# Designing a minibinder against a Chlamydiota zinc ribbon protein

The target was a zinc ribbon domain-containing protein from Chlamydiota: MIALNRYDWKQIRLIEKKLILFENKKIGLFDLITDLDGLLNTLETVADSWKDNFRSGINSLEIIYDSIEDGSISKWRGNFEEDLHKSVLKLKKMVMLLLEEYLKISDSNVSEVAIEGDSKWFICPNCNDAWESMSSSAMIVCPKCERVCHNPRARGK

The starting minibinder was: PEKFKNKEEAKKAIDRLIEEAYNPDLTKKQKWKIYKQMKAIQKAYGIKFKYIYPFWKETFLAN

Folding the sequences together gives this model.
Amino acid sequence: MIALNRYDWKQIRLIEKKLILFENKKIGLFDLITDLDGLLNTLETVADSWKDNFRSGINSLEIIYDSIEDGSISKWRGNFEEDLHKSVLKLKKMVMLLLEEYLKISDSNVSEVAIEGDSKWFICPNCNDAWESMSSSAMIVCPKCERVCHNPRARGK
Amino acid sequence: PEKFKNKEEAKKAIDRLIEEAYNPDLTKKQKWKIYKQMKAIQKAYGIKFKYIYPFWKETFLAN
């Protein structure tokens, strides 16, 4: 149903980062819209139905942004802040589900276990980068090379 | 609505729009409007987004 190659995985993680940056007030709504639009367009293998639904969410953000810019927001029946929050939440849920499905598929294809350093360190078996994490998830992702690895602290669960 | 003879003419139209959008006097919103025109042509003629990607990345993608 959902198939991500490694490139699309990276692009979807970047989309997630932009949504988080917006929620944390690090980027504005216009920058969110323009970033999401282009990142969505870079996807190669994601199902068209997923892309169409995500595009619909971007369009909702653009409608809100345009209404704020032209001063017509007072004519809306609803609360634009609530509509904005709902739209962002919908997009985040779509991204989360897609990333979770990728990790499930990658579990069947991962042949290597991350090297355990100290109690909160992992070492990537592919690029030898070391990173700090307290994750108990069955699968973890190297932040440098993005290789999906088995978590040595998550046994047979 | 502007129509082009083939994919190559559509690519030339996108090139002209990119050149227009690189005008340093344009605001980001003005460049966004031109970008939407590029994207409409790109989709209508089956041109890969990679053709527009360098422009989009330089102009819009925040770090």

All structures and binding effects here are computed, so they are plausible guesses rather than measurements.

## The binder's C-terminal end

What L61A did to predicted binding in the first round was weaken it. Binder L61, in the terminal loop, had only grazed target K18 and D35, yet with alanine the binder could not be placed reliably. Even that light contact may have mattered, and the starting sequence remained the working design.

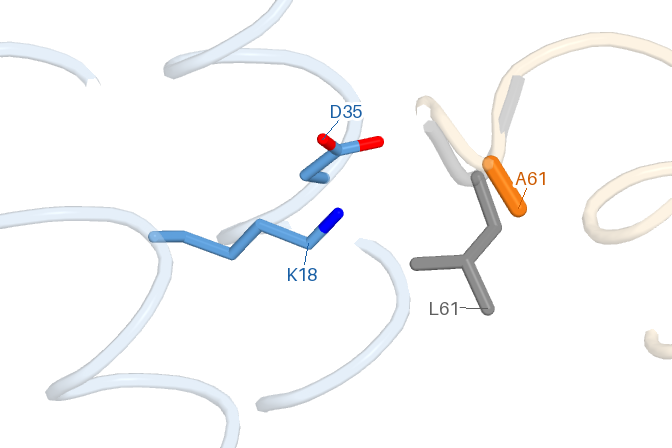
L61A near target K18 and D35, with the old side chain gray, the new one orange and target residues blue. Throughout, dashed lines are the polar contacts of just the one model drawn; a bond that most other predictions lack is treated as absent in the text.

When K29S and A62K were applied together, the modelled interaction weakened and the pose became uncertain. K29, in binder helix 2, had lain against target F30 and Y65, hydrogen-bonding to Y65 and forming a salt bridge with E69. Serine lacks that reach and charge. The backbone of binder A62 had hydrogen-bonded to target K18 and D35, where a new lysine might repel K18. Either swap could have been responsible, and both were dropped.

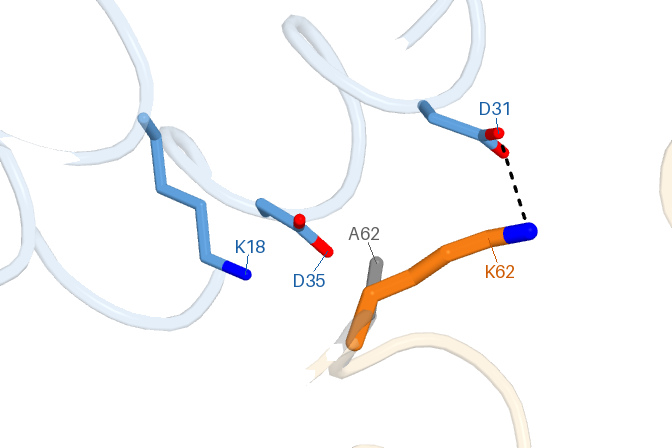
A62K near target K18, D31 and D35.

In our computational screen, F60M with L61F was predicted to strengthen binding. Binder M60, in helix 3, kept the contact with target T34 and added a backbone hydrogen bond to it. F61 rested against target K18 and D35, its broad ring presumably covering more than leucine had. Elsewhere, binder K28 gained packing and a hydrogen bond with target T34, and W32 reached target I33, while K29 lost its packing with target Y65 and Y35 its bond to target N41. The credit could not be divided, and the pair entered the working design.

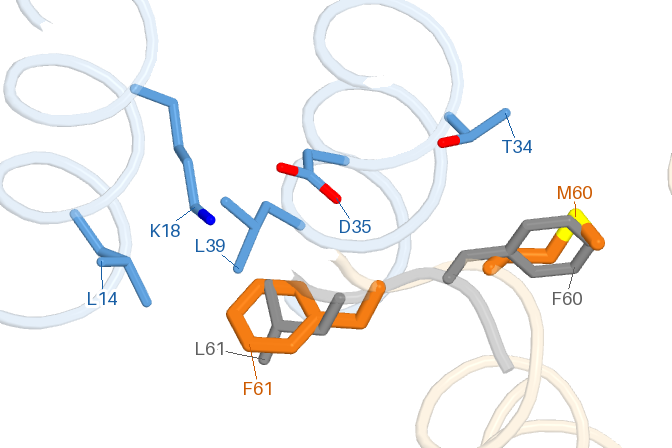
F60M and L61F near target L14, K18, T34, D35 and L39.

The next round considered F61E, which greatly worsened predicted binding and left no dependable pose. Glutamate might pair with target K18, but it probably suffered from removing the ring and putting negative charge beside target D35. F61 stayed.

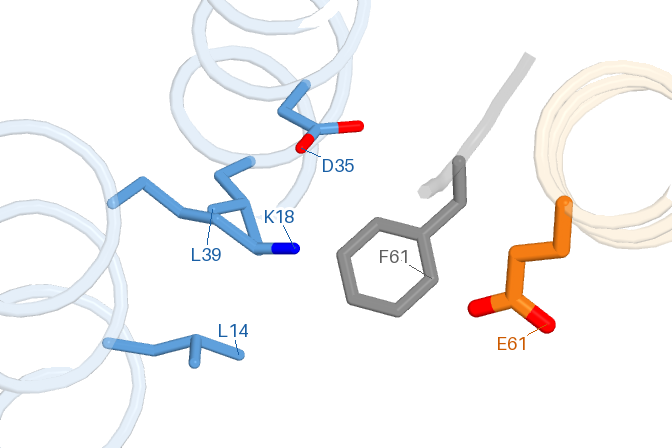
F61E, overlaid on the earlier pose, near target L14, K18, D35 and L39.

What Y51R, T59V and A62L together did to computed binding was weaken it sharply, leaving the placement unresolved. Binder Y51 and T59, in helix 3, had no consistent target contacts. A62 by now sat against target D31 while keeping its backbone bonds, so leucine may have crowded it. No swap was isolated, and none was kept.

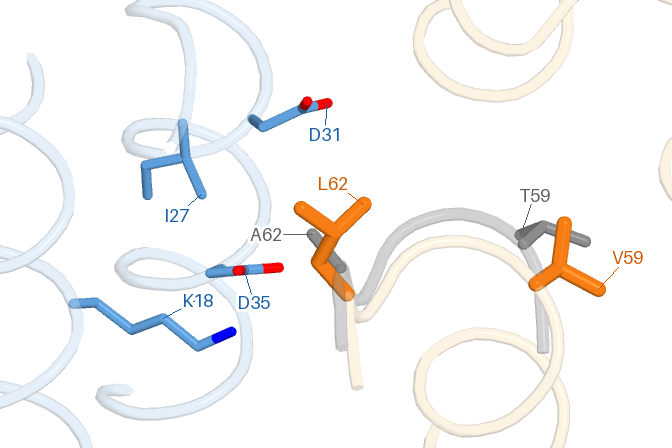
A62L and T59V near target K18, I27, D31 and D35.

When F61Y was applied, predicted binding fell steeply and no trustworthy pose emerged. Tyrosine adds only a hydroxyl to the ring that had lain against target K18 and D35. That group may have lacked room or a bonding partner, but the contacts did not settle this. Phenylalanine was retained.

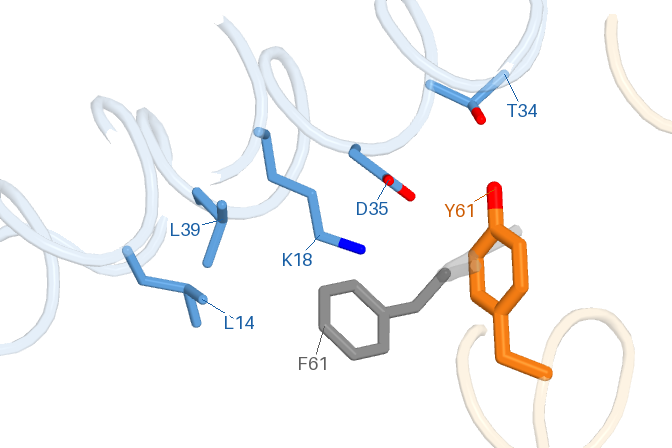
F61Y, overlaid on the earlier pose, near target L14, K18, T34, D35 and L39.

## The contact faces of helices 2 and 3

In the screen, F49R with N63K was predicted to weaken binding severely, with no clear pose. F49, in binder helix 3, had covered target G38, N41 and T42, whereas the terminal N63 only brushed target K18. Glycine leaves an open surface that suits a flat ring and probably suits arginine less, and the new lysine could have repelled K18. Both swaps were discarded.

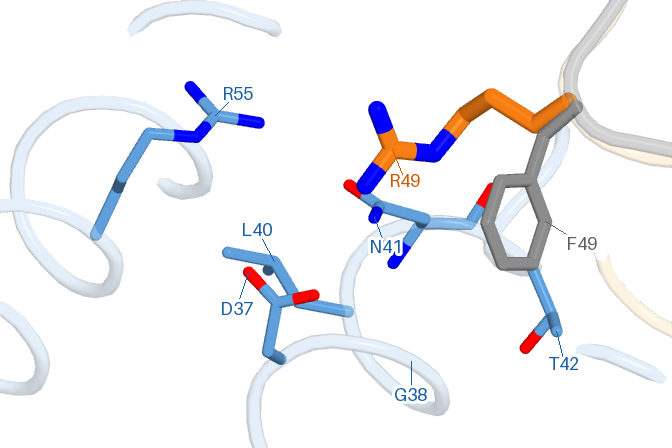
F49R, overlaid on the earlier pose, near target D37, G38, L40, N41, T42 and R55.

Next came K28A, which made expected binding far worse and the pose unreliable. In binder helix 2, K28 had laid its chain against target F30 and T34, formed a salt bridge with D31 and hydrogen-bonded to T34. Alanine offers neither length nor charge, which likely explains the loss. K28 stayed.

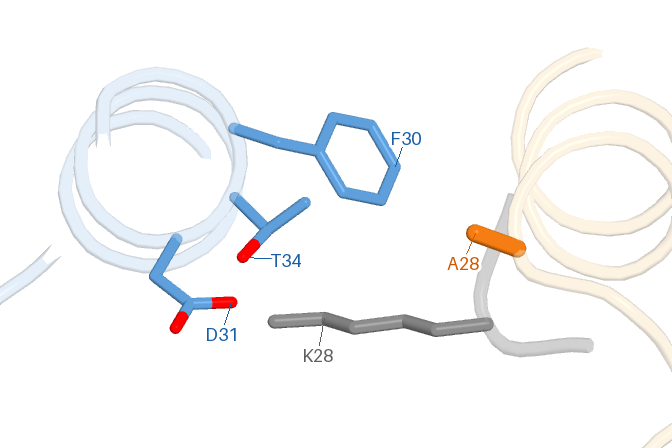
K28A, overlaid on the earlier pose, near target F30, D31 and T34.

What K39E, F49M and M60A did to modelled binding was weaken it greatly, so that no pose could be trusted. K39, in binder helix 2, had formed a salt bridge with target D37, which glutamate would repel. The other swaps removed the ring over target G38 and shortened the side chain against target T34. Any of these could have contributed, and all were dropped.

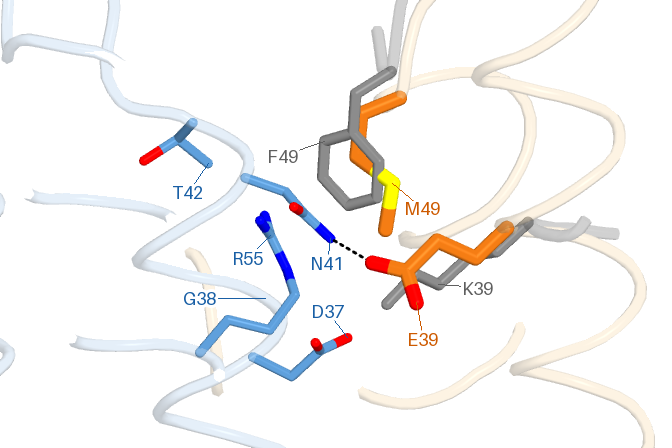
K39E and F49M near target D37, G38, N41, T42 and R55.

When K29E was applied, the predicted interaction became much weaker and its geometry uncertain. Binder K29 had touched target F30 and paired with target E69. Reversing the charge presumably turned attraction into repulsion, so lysine remained.

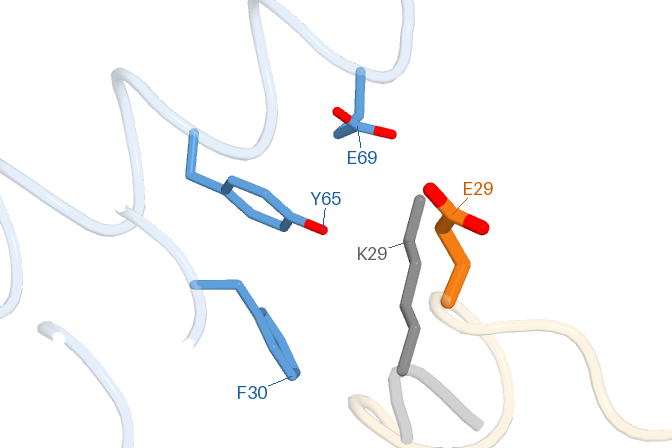
K29E near target F30, Y65 and E69.

The screen predicted that W32F, M60F and A62P together would weaken binding heavily, and gave no reliable placement. W32, in binder helix 2, had spanned target F30, I33, T34 and D37 and hydrogen-bonded to E62. Phenylalanine is smaller and cannot donate that bond. M60F restored the original residue beside target T34, while proline at binder position 62 removed a backbone NH near target D35. The causes were inseparable, and the working design stood.

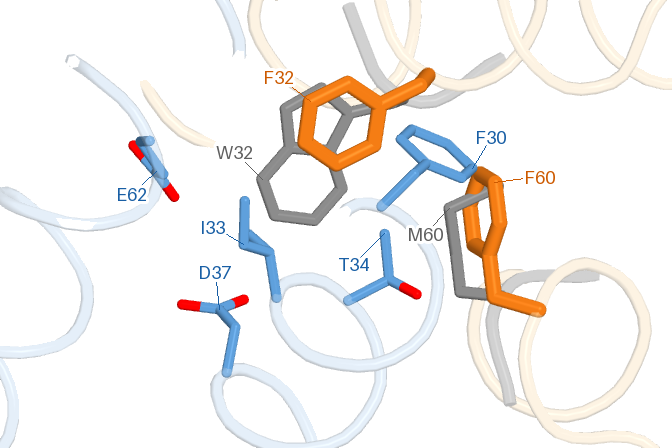
W32F and M60F near target F30, I33, T34, D37 and E62.

Another round considered K36F, which worsened computed binding greatly and left the pose in doubt. K36, in binder helix 2, had formed a salt bridge with target E62. A neutral ring cannot replace that pairing, the probable reason for the loss. K36 was kept.

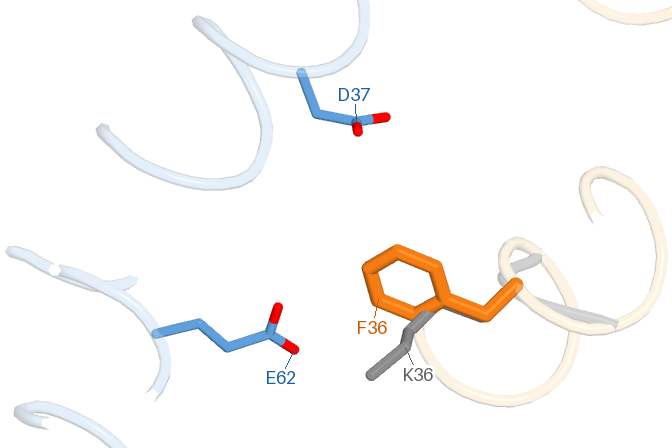
K36F, overlaid on the earlier pose, near target D37 and E62.

What K28Q, K36E and F61L did to predicted binding was weaken it drastically, again without a settled pose. Glutamine removed the charge that paired with target D31, glutamate faced target E62 with like charge, and leucine gave up the ring against target K18 and D35. Each was a plausible cost, and none was adopted.

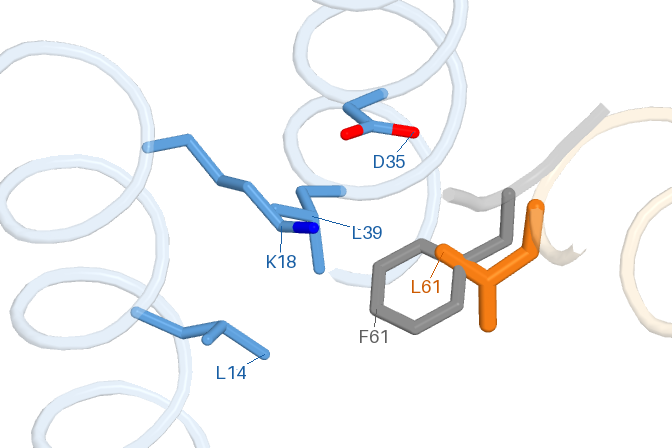
F61L, overlaid on the earlier pose, near target L14, K18, D35 and L39.

## The margins of the interface and the tail

When K48S was applied, modelled binding strengthened. Neither lysine nor serine at this binder loop position touched the target consistently, so the contacts did not explain the gain. S48 joined the working design.

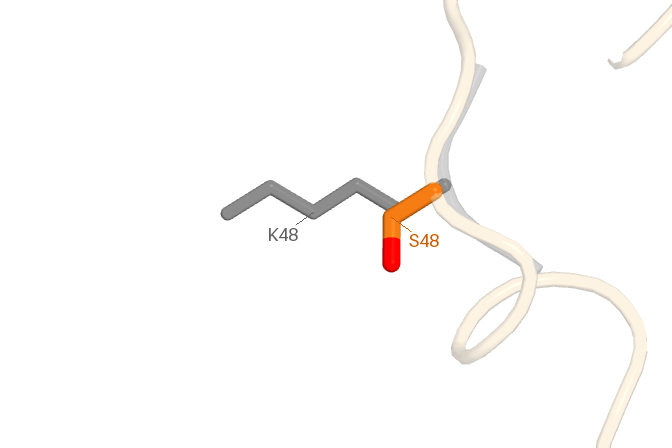
K48S, with no target residue close enough to draw.

In the screen, Q42L was predicted to strengthen binding. This position in binder helix 2 had no lasting target contact before or after. Binder K29 regained its packing with target Y65, while K39 lost packing with target D37 but kept the salt bridge. Leucine favors helices and may have steadied the binder, an indirect effect at most. L42 was carried forward.

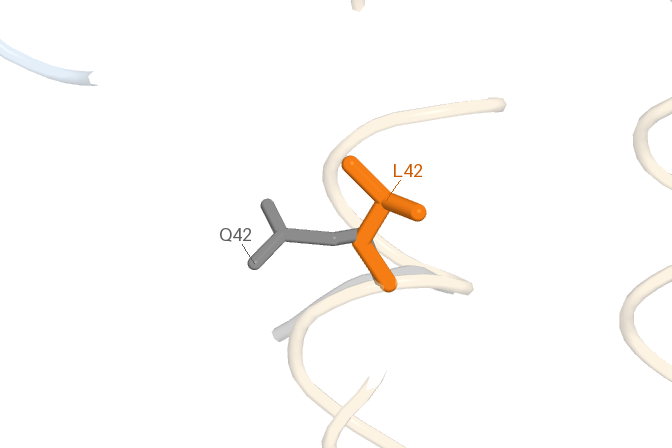
Q42L, with no target residue close enough to draw.

Then came F61W, A62S and N63H, which together improved predicted binding. Binder W61 kept the contacts with target K18 and D35 and extended to L39, plausibly through its larger ring. S62 remained against target D31 and kept a backbone bond to D35, while its side chain hydrogen-bonded to K18 and D35. H63, like asparagine, only skimmed target K18. Binder Y35 and K39 also gained packing against target D37. No swap could be credited alone, and all three were kept.

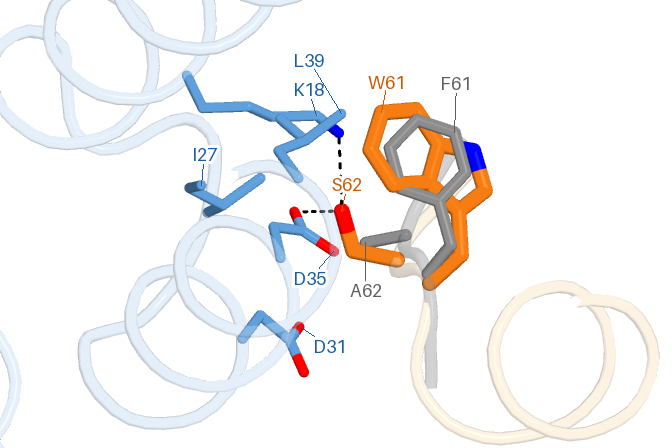
A62S and F61W near target K18, I27, D31, D35 and L39.

## What the target wants from a binder

That last working design was the best overall, with a confidently modelled interface and far better predicted binding than the start. It differed by Q42L, K48S, F60M, L61W, A62S and N63H.

Its sequence was: PEKFKNKEEAKKAIDRLIEEAYNPDLTKKQKWKIYKQMKAILKAYGISFKYIYPFWKETMWSH

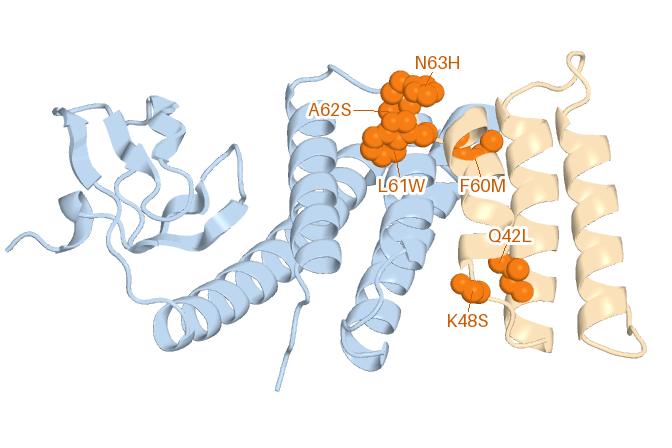
The final complex, with the target pale blue, the binder pale orange and side chains changed from the start as orange spheres.

The predictions favored lysines along binder helix 2, facing the target's acidic residues: K28 with D31, K29 with E69, K36 with E62 and K39 with D37. Single swaps supported the first three, whereas K39 was changed only in combination.

The favored models also laid aromatic side chains across the target's helices. Binder W32 covered target F30, I33 and T34, Y35 met D37, F49 and Y53 lay around T42, and W56 covered D35, G38 and L39. Of these, only W32 and F49 were varied, and never alone.

At the C-terminal end, the predictions favored methionine at 60 against target T34, phenylalanine or tryptophan at 61 against K18 and D35, and a small hydrogen-bonding serine at 62, all gained in combined swaps. Away from direct contact, they favored L42 and S48. They argued against removing or reversing the interface lysines' charges, against alanine, glutamate or tyrosine at 61, and, less certainly, against bulky residues or proline at 62.